A calcineurin-like phosphoesterase domain-containing protein from Ermolyevavirinae offers a largely helical site where greasy side chains lie among charged and polar ones. A nanobody must cover the former without stranding the latter.

Target sequence: MSVIDITDRRHIYFVGDLHGDWKALKFFLDQVEFNYRDIIVSVGDLFDRGDKPLEVINFFLYTENALAVLGNHEDMAIQGLVHGDNRWAMTWIQNGGDWFLDYPEGMIKGILKQIEKEFPYQLTLRYENTKFGVTHAEAPTEHWDDYVQRAGRYHPDDNRAIWGRSAIKGNRFTNIRGVDFTIHGHSVRDSVTSIGNQMWIDTGSVFDGGDRKYGLTVMEWDKSGKGGWVNHRIIRNHFERGGLEHLII

Starting nanobody: QVQLQESGGGLVQAGGSLRLSCTTSGLSYSVFAISWFRQAPGEEREFVGAILMIDGYTDYADSVKGRFTISRDNAKNTFYLQMNSLKTEDTAVYYCAAIESADWRRPEEYNYWGQGTQVTVSS

Structure prediction before any mutation:
Amino acid sequence: MSVIDITDRRHIYFVGDLHGDWKALKFFLDQVEFNYRDIIVSVGDLFDRGDKPLEVINFFLYTENALAVLGNHEDMAIQGLVHGDNRWAMTWIQNGGDWFLDYPEGMIKGILKQIEKEFPYQLTLRYENTKFGVTHAEAPTEHWDDYVQRAGRYHPDDNRAIWGRSAIKGNRFTNIRGVDFTIHGHSVRDSVTSIGNQMWIDTGSVFDGGDRKYGLTVMEWDKSGKGGWVNHRIIRNHFERGGLEHLII
Amino acid sequence: QVQLQESGGGLVQAGGSLRLSCTTSGLSYSVFAISWFRQAPGEEREFVGAILMIDGYTDYADSVKGRFTISRDNAKNTFYLQMNSLKTEDTAVYYCAAIESADWRRPEEYNYWGQGTQVTVSS
Repeated sequence: MSVIDITDRRHIYFVGDLHGDWKALKFFLDQVEFNYRDIIVSVGDLFDRGDKPLEVINFFLYTENALAVLGNHEDMAIQGLVHGDNRWAMTWIQNGGDWFLDYPEGMIKGILKQIEKEFPYQLTLRYENTKFGVTHAEAPTEHWDDYVQRAGRYHPDDNRAIWGRSAIKGNRFTNIRGVDFTIHGHSVRDSVTSIGNQMWIDTGSVFDGGDRKYGLTVMEWDKSGKGGWVNHRIIRNHFERGGLEHLII
Repeated sequence: QVQLQESGGGLVQAGGSLRLSCTTSGLSYSVFAISWFRQAPGEEREFVGAILMIDGYTDYADSVKGRFTISRDNAKNTFYLQMNSLKTEDTAVYYCAAIESADWRRPEEYNYWGQGTQVTVSS
């Protein structure tokens, strides 16, 4: 419904799926001297698989100028643990959610309730006359405003918004009307992938460890030029990444 | 730069109460928890309790559970340790500390420490 005006922000960042990769995010934040005048927007999937889920969650819940949309991993966790759906709890655990067992149950439930409250299925942002639409996986409708009116009502469109992989394969709309860009994650690629005005920025941050094609992507909207993008790529060449090779794309 | 300053230490009789303050400045987006530790002469630092930046969840060592309470005043950037039913065994230097990870019980993982304040509980 409401559009978030970001015209007064110093730097405008969009960050791909983190999956607990706090080291890469903190490195980026430190390098760009991130502060209250900037804004950073996550495409969702803050936790599971990586080793620092709570640190990533803490940043996006505690930091006023850090926003996030709900990813499918957050949704599985909420449905499973907060709403008691055992099928979703099992699916979540099978997709890297077992880290929650290392912490008090009441603490994790409380955090997930806060995520359910604060992370919408979509964010719509505007810098001057440029509009950005953000969902975790893909835009469910050809006109962005049609989804905005439906978002968060457990509609089939919400499921597509956080799970869909058809658009990135070229099997949906080429362009999404009513916005200048859409920004997504979920589907891991070697590099930022675009179809029309739709952009996928999950480059496999949690899989960085030996193959240089994976790393964290942060896309910045370039205010000084013709309205282009700056691609910040963080690749941590680490000796090993325990147990995360060949995870779900 | 994160800075932490304890105050409120002193001499108190067993069974009494004392309230410590931790005034903070420069807390960054990466701080996960503010905690209290204590160290008696000849002993290692001991976890007393923590308050998480997320939702204010609190965790306490078994030795102080039910007697000590951590709270915060967001407007003053100050964290408190309310110590009730004090025992001579509570005599120690008390430190507040800030950690940037979810390992809040492990003193070796803490990034920032105050200078400490002495608490002495007389019999």

All structures and binding changes here come from a model's assessment of each interface, not from measurement. Numbering is sequential along each chain, not an antibody scheme. Each trial mutates the incumbent, the best design so far.

## Trial 1

Problem: Binder Tyr29, in CDR1, packs against target Leu29, Phe34 and Phe59 and hydrogen-bonds to Asp30. What does Y29V do?

Solution: The variant is a poorer predicted binder. Valine touches target Phe59 and Thr63, but is probably too short to span the hydrophobic patch and has no hydroxyl for Asp30.

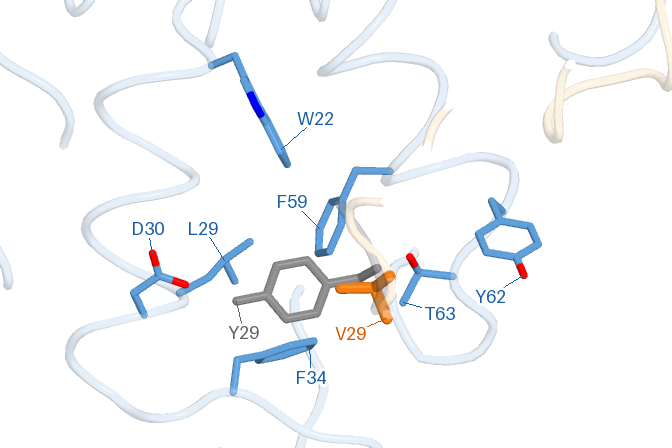
Y29V near target Leu29, Asp30 and Phe59, with the old side chain gray, the new one orange and target residues blue. The close-ups each come from a single predicted structure, whose polar contacts are dashed; the text counts only contacts that most of the models share.

## Trial 2

Problem: In CDR1, binder Val31 makes a backbone hydrogen bond to target Asn58. How does V31L fare?

Solution: It outperforms in silico and is carried forward. Leucine keeps the same bond and adds nothing, so the contacts do not explain the gain.

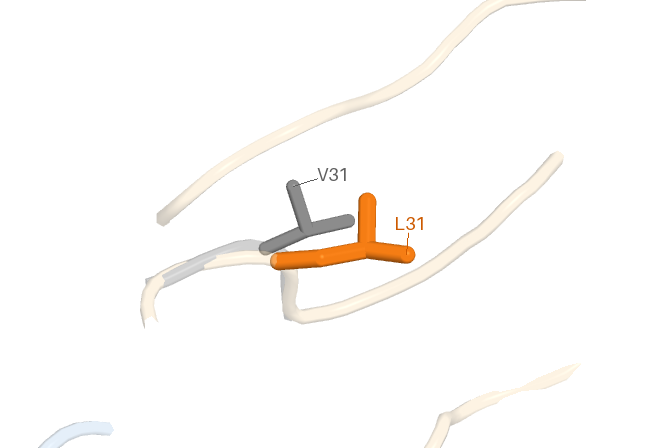
V31L, with no target residue close enough to be drawn.

## Trial 3

Problem: Binder Phe32, also in CDR1, rests on target Leu54, Glu55 and Asn58. What follows from F32N?

Solution: The modelled interaction gets much weaker, and the nanobody cannot be placed reliably. A small polar amide probably cannot replace the ring's broad nonpolar face.

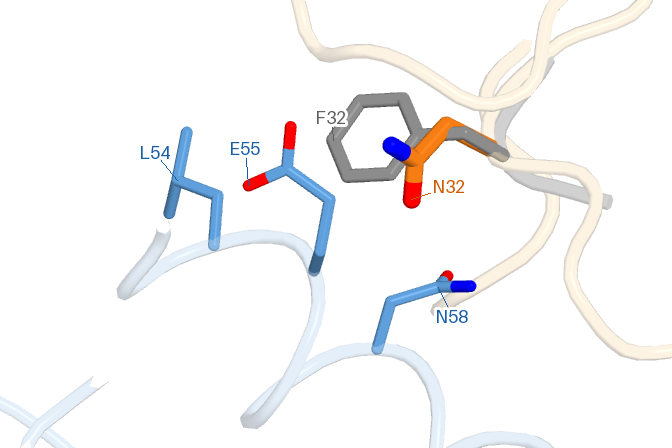
F32N laid onto the earlier design's pose, beside target Leu54, Glu55 and Asn58.

## Trial 4

Problem: Binder Tyr29 now contacts target Trp22, Leu29 and Phe59 and hydrogen-bonds to Asp30. What happens with Y29R?

Solution: It underperforms badly in silico. Arginine forms a salt bridge with Asp30 and keeps Phe59, but loses Trp22 and Leu29. Elsewhere, binder Ser101 packs on target Glu55 and binder Asp103 pairs with target Lys52. The charge pairs apparently cannot make up for the lost aromatic packing.

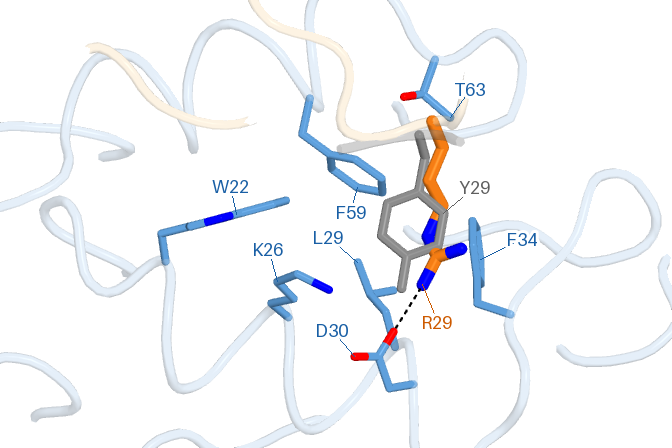
Y29R near target Trp22, Leu29, Asp30 and Phe59.

## Trial 5

Problem: Binder Asp55, in CDR2, only grazes target Gly110 and Gln114. What does D55N change?

Solution: The modelled interaction gets stronger, making this the incumbent. Asparagine brushes the same residues plus target Met107 and Ile111. A neutral amide may be easier than a carboxylate to bring near these hydrophobic groups.

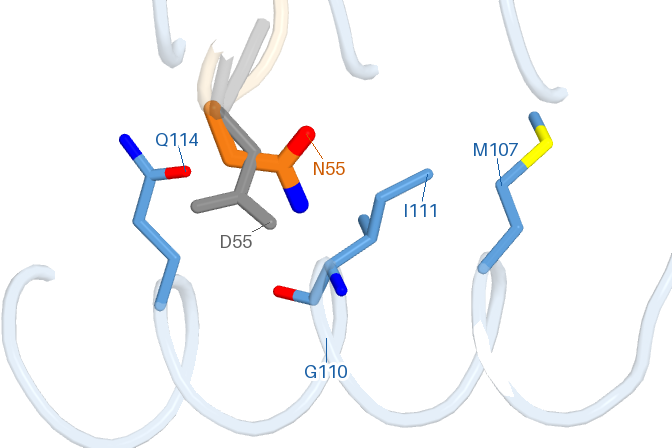
D55N beside target Met107, Gly110, Ile111 and Gln114.

## Trial 6

Problem: Binder Tyr57, in CDR2, lies against target Met107. How does Y57L compare?

Solution: The result is a poorer predicted binder. Leucine packs on target Ile111 instead, while binder Trp104 gains target Tyr103. Methionine often packs well against aromatic rings, which may be what is missing.

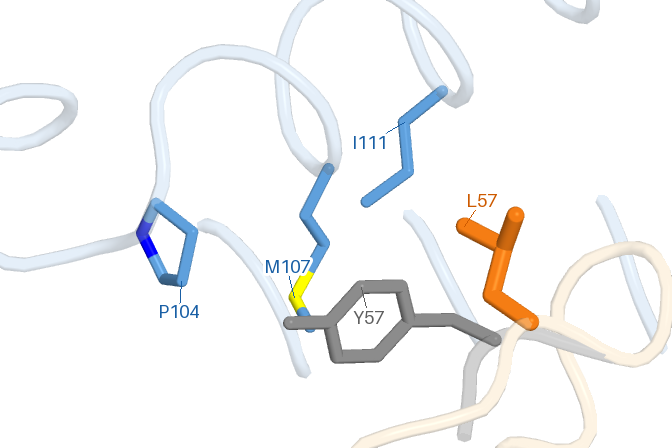
Y57L near target Pro104, Met107 and Ile111.

## Trial 7

Problem: What if Y57D replaces the same binder ring on target Met107?

Solution: The modelled interaction weakens. Aspartate hardly reaches Met107, and its charge probably suits that side chain poorly. Binder Ile54 gains packing on target Ile57 and a backbone hydrogen bond to Asn58, without rescuing the variant.

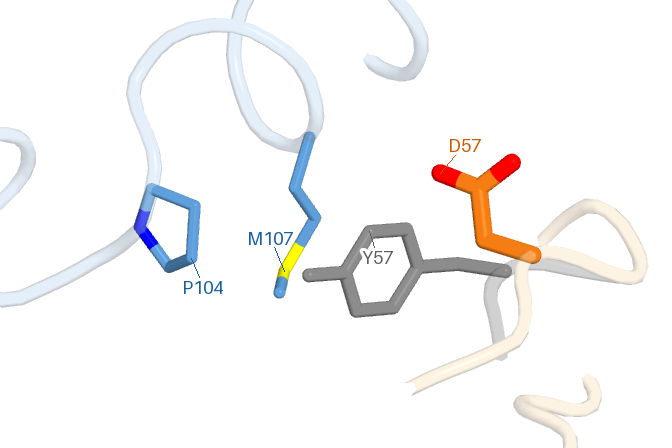
Y57D near target Pro104 and Met107.

## Trial 8

Problem: Y57V puts a small branched side chain where binder Tyr57 meets target Met107. What is the effect?

Solution: This variant underperforms in silico, so tyrosine stays. Valine still touches Met107 and binder Trp104 gains target Tyr103, but binder Ser30 loses target Trp22. Together, the substitutions suggest that the ring's breadth matters beyond simple contact.

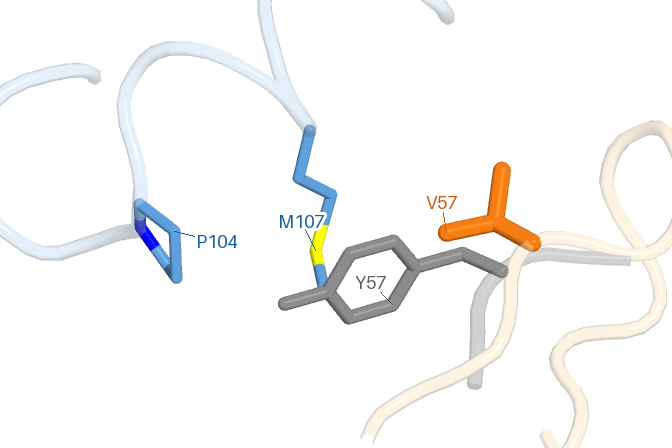
Y57V beside target Pro104 and Met107.

## Trial 9

Problem: Binder Ile99, in CDR3, has no consistent contact with the target. What does I99G do?

Solution: Predicted binding is about the same, and isoleucine is retained. Glycine makes no steady contact either, though binder Trp104 gains target Tyr103. This side chain seems to contribute little to the interface.

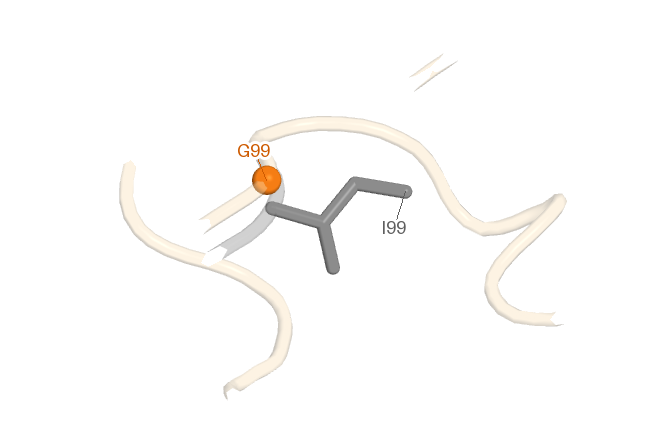
I99G, with no target residue near enough to be drawn.

## Trial 10

Problem: Binder Ile54, in CDR2, packs against target Asn58, Leu61 and Ile111. How does I54P fare?

Solution: It is a poorer predicted binder. Proline keeps Asn58 and Ile111 and adds a backbone hydrogen bond to Gln114, but loses Leu61, while binder Phe32 loses target Glu55. Its rigid backbone may reshape the loop unfavorably.

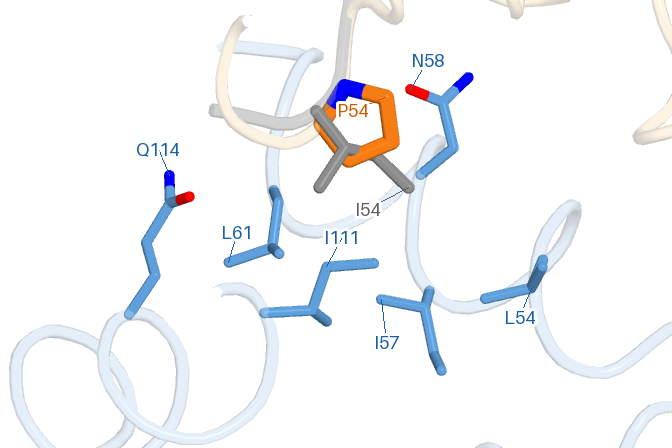
I54P among target Asn58, Leu61, Ile111 and Gln114.

## Trial 11

Problem: Binder Ser101, in CDR3, lightly touches target Glu55. What comes of S101P?

Solution: The modelled interaction becomes far weaker, with no dependable binding arrangement. So light a contact hardly explains this; proline may force a backbone shape that CDR3 cannot accommodate.

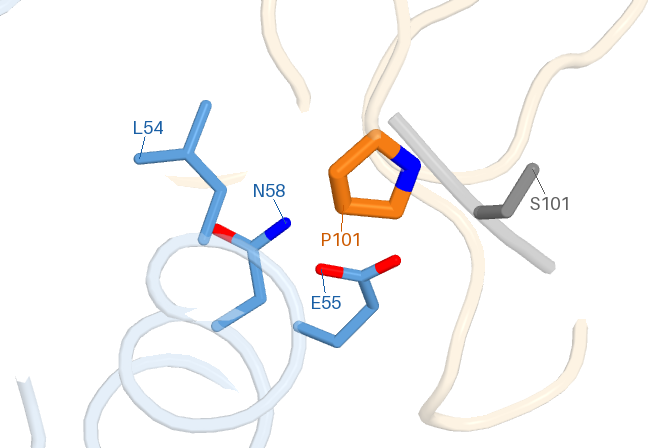
S101P near target Leu54, Glu55 and Asn58.

## Trial 12

Problem: Binder Leu31 hydrogen-bonds to target Asn58 through its backbone. How does L31K compare?

Solution: It underperforms in silico. Lysine keeps that bond and both packs on and hydrogen-bonds to target Tyr62, and binder Ile54 gains a backbone bond to Asn58. The added contacts do not explain the decline, though partly burying a charge may be costly.

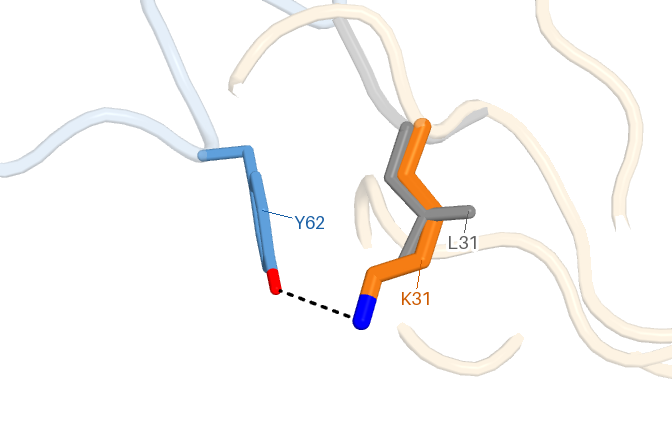
L31K beside target Tyr62.

## Trial 13

Problem: I54A shortens binder Ile54, which touches target Asn58, Leu61 and Ile111. What happens?

Solution: The variant is a better predicted binder and becomes the incumbent. Alanine gives up Ile111 but keeps Asn58 and Leu61, adding a backbone hydrogen bond to Asn58. Binder Leu31 gains target Tyr62, and binder Tyr29 bonds to the backbone of target Asp30. Less bulk, without proline's constraint, may let both loops settle closer.

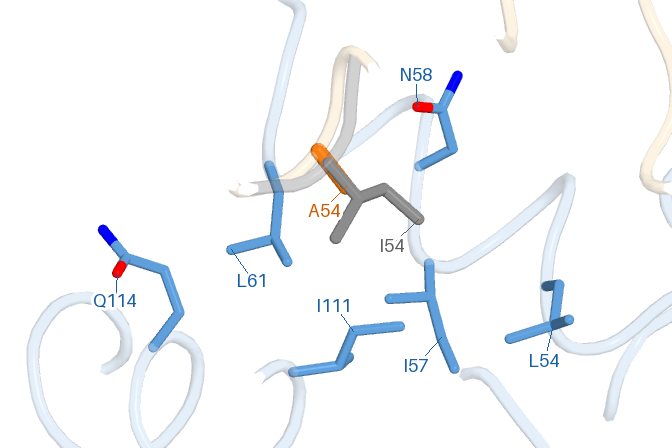
I54A among target Asn58, Leu61 and Ile111.

## Trial 14

Problem: Binder Ser101 still just skims target Glu55. What does S101Y bring?

Solution: It falls far behind in silico. Tyrosine packs on Glu55, but binder Leu31 loses target Tyr62. The large ring may push the nanobody out of position; with the proline result, this suggests a need for a small, unconstrained residue.

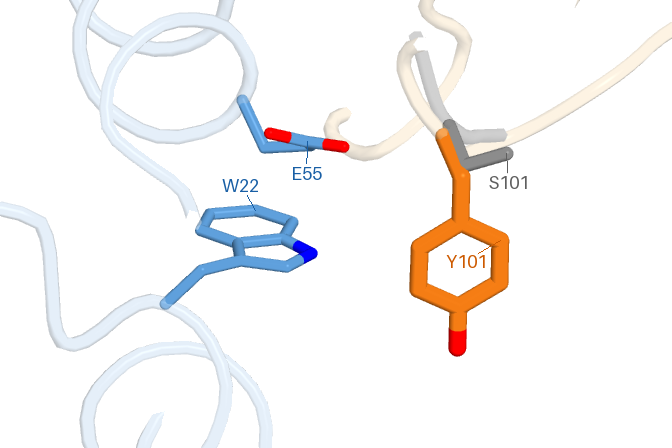
S101Y near target Trp22 and Glu55.

## Trial 15

Problem: Binder Tyr29 packs on target Trp22, Leu29 and Phe59 and hydrogen-bonds to Asp30, including its backbone. What does removing the hydroxyl with Y29F do?

Solution: The modelled interaction gets weaker. Phenylalanine keeps Phe59 but trades Trp22, Leu29 and the Asp30 bonds for target Phe34, Asn35 and Thr63. The hydroxyl probably holds the ring in place.

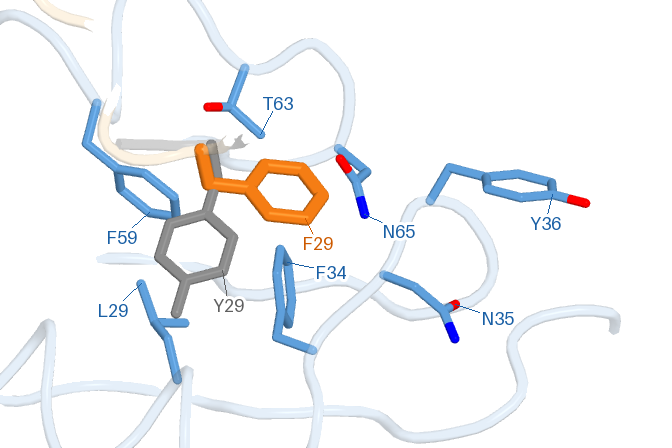
Y29F near target Leu29, Phe34, Asn35, Phe59 and Thr63.

## Trial 16

Problem: Binder Ala102, in CDR3, packs on target Leu54 and makes a backbone hydrogen bond to Glu55. How does A102S fare?

Solution: Predicted binding is essentially unchanged, so alanine stays. Serine preserves both contacts and adds a hydrogen bond to Glu55, which may merely replace bonds to water.

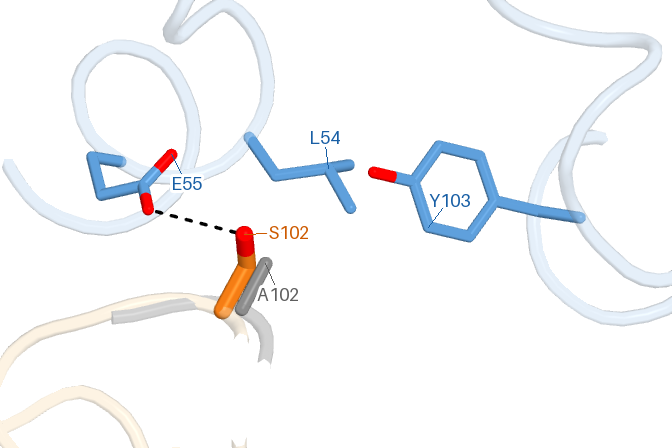
A102S near target Leu54, Glu55 and Tyr103.

## What this target wants

The best design carries V31L/I54A/D55N and is a far better predicted binder than the start, with a confidently modelled interface.

Final nanobody: QVQLQESGGGLVQAGGSLRLSCTTSGLSYSLFAISWFRQAPGEEREFVGAILMANGYTDYADSVKGRFTISRDNAKNTFYLQMNSLKTEDTAVYYCAAIESADWRRPEEYNYWGQGTQVTVSS

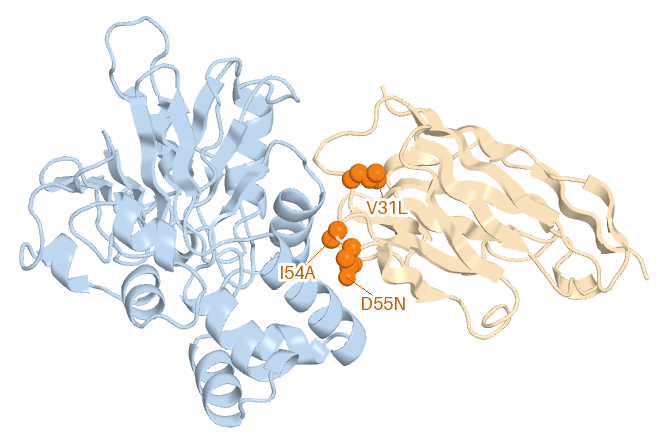
The final complex, with the target pale blue, the binder pale orange and side chains that differ from the start as orange spheres.

The predictions favor three aromatic anchors on the binder. Tyr29 covers target Trp22, Leu29 and Phe59 while bonding to Asp30; Phe32 lies on target Leu54, Glu55 and Asn58; and Tyr57 rests on target Met107. Binder Leu52 and Trp104 also meet Met107, Met53 meets target Tyr62 and Ser30 meets target Trp22, though none of these four is varied.

Around the anchors, the predictions favor leucine at binder position 31 and alanine at 54, both making backbone bonds to target Asn58, and a neutral amide at 55 against target Ile111 and Gln114. Near target Glu55, they favor serine at binder position 101 and accept alanine or serine at 102.

They disfavor replacing the anchors, introducing charge at binder positions 29, 31 or 57, proline at 54 or 101, and bulk at 101. An extra hydrogen bond or salt bridge does not by itself ensure stronger predicted binding.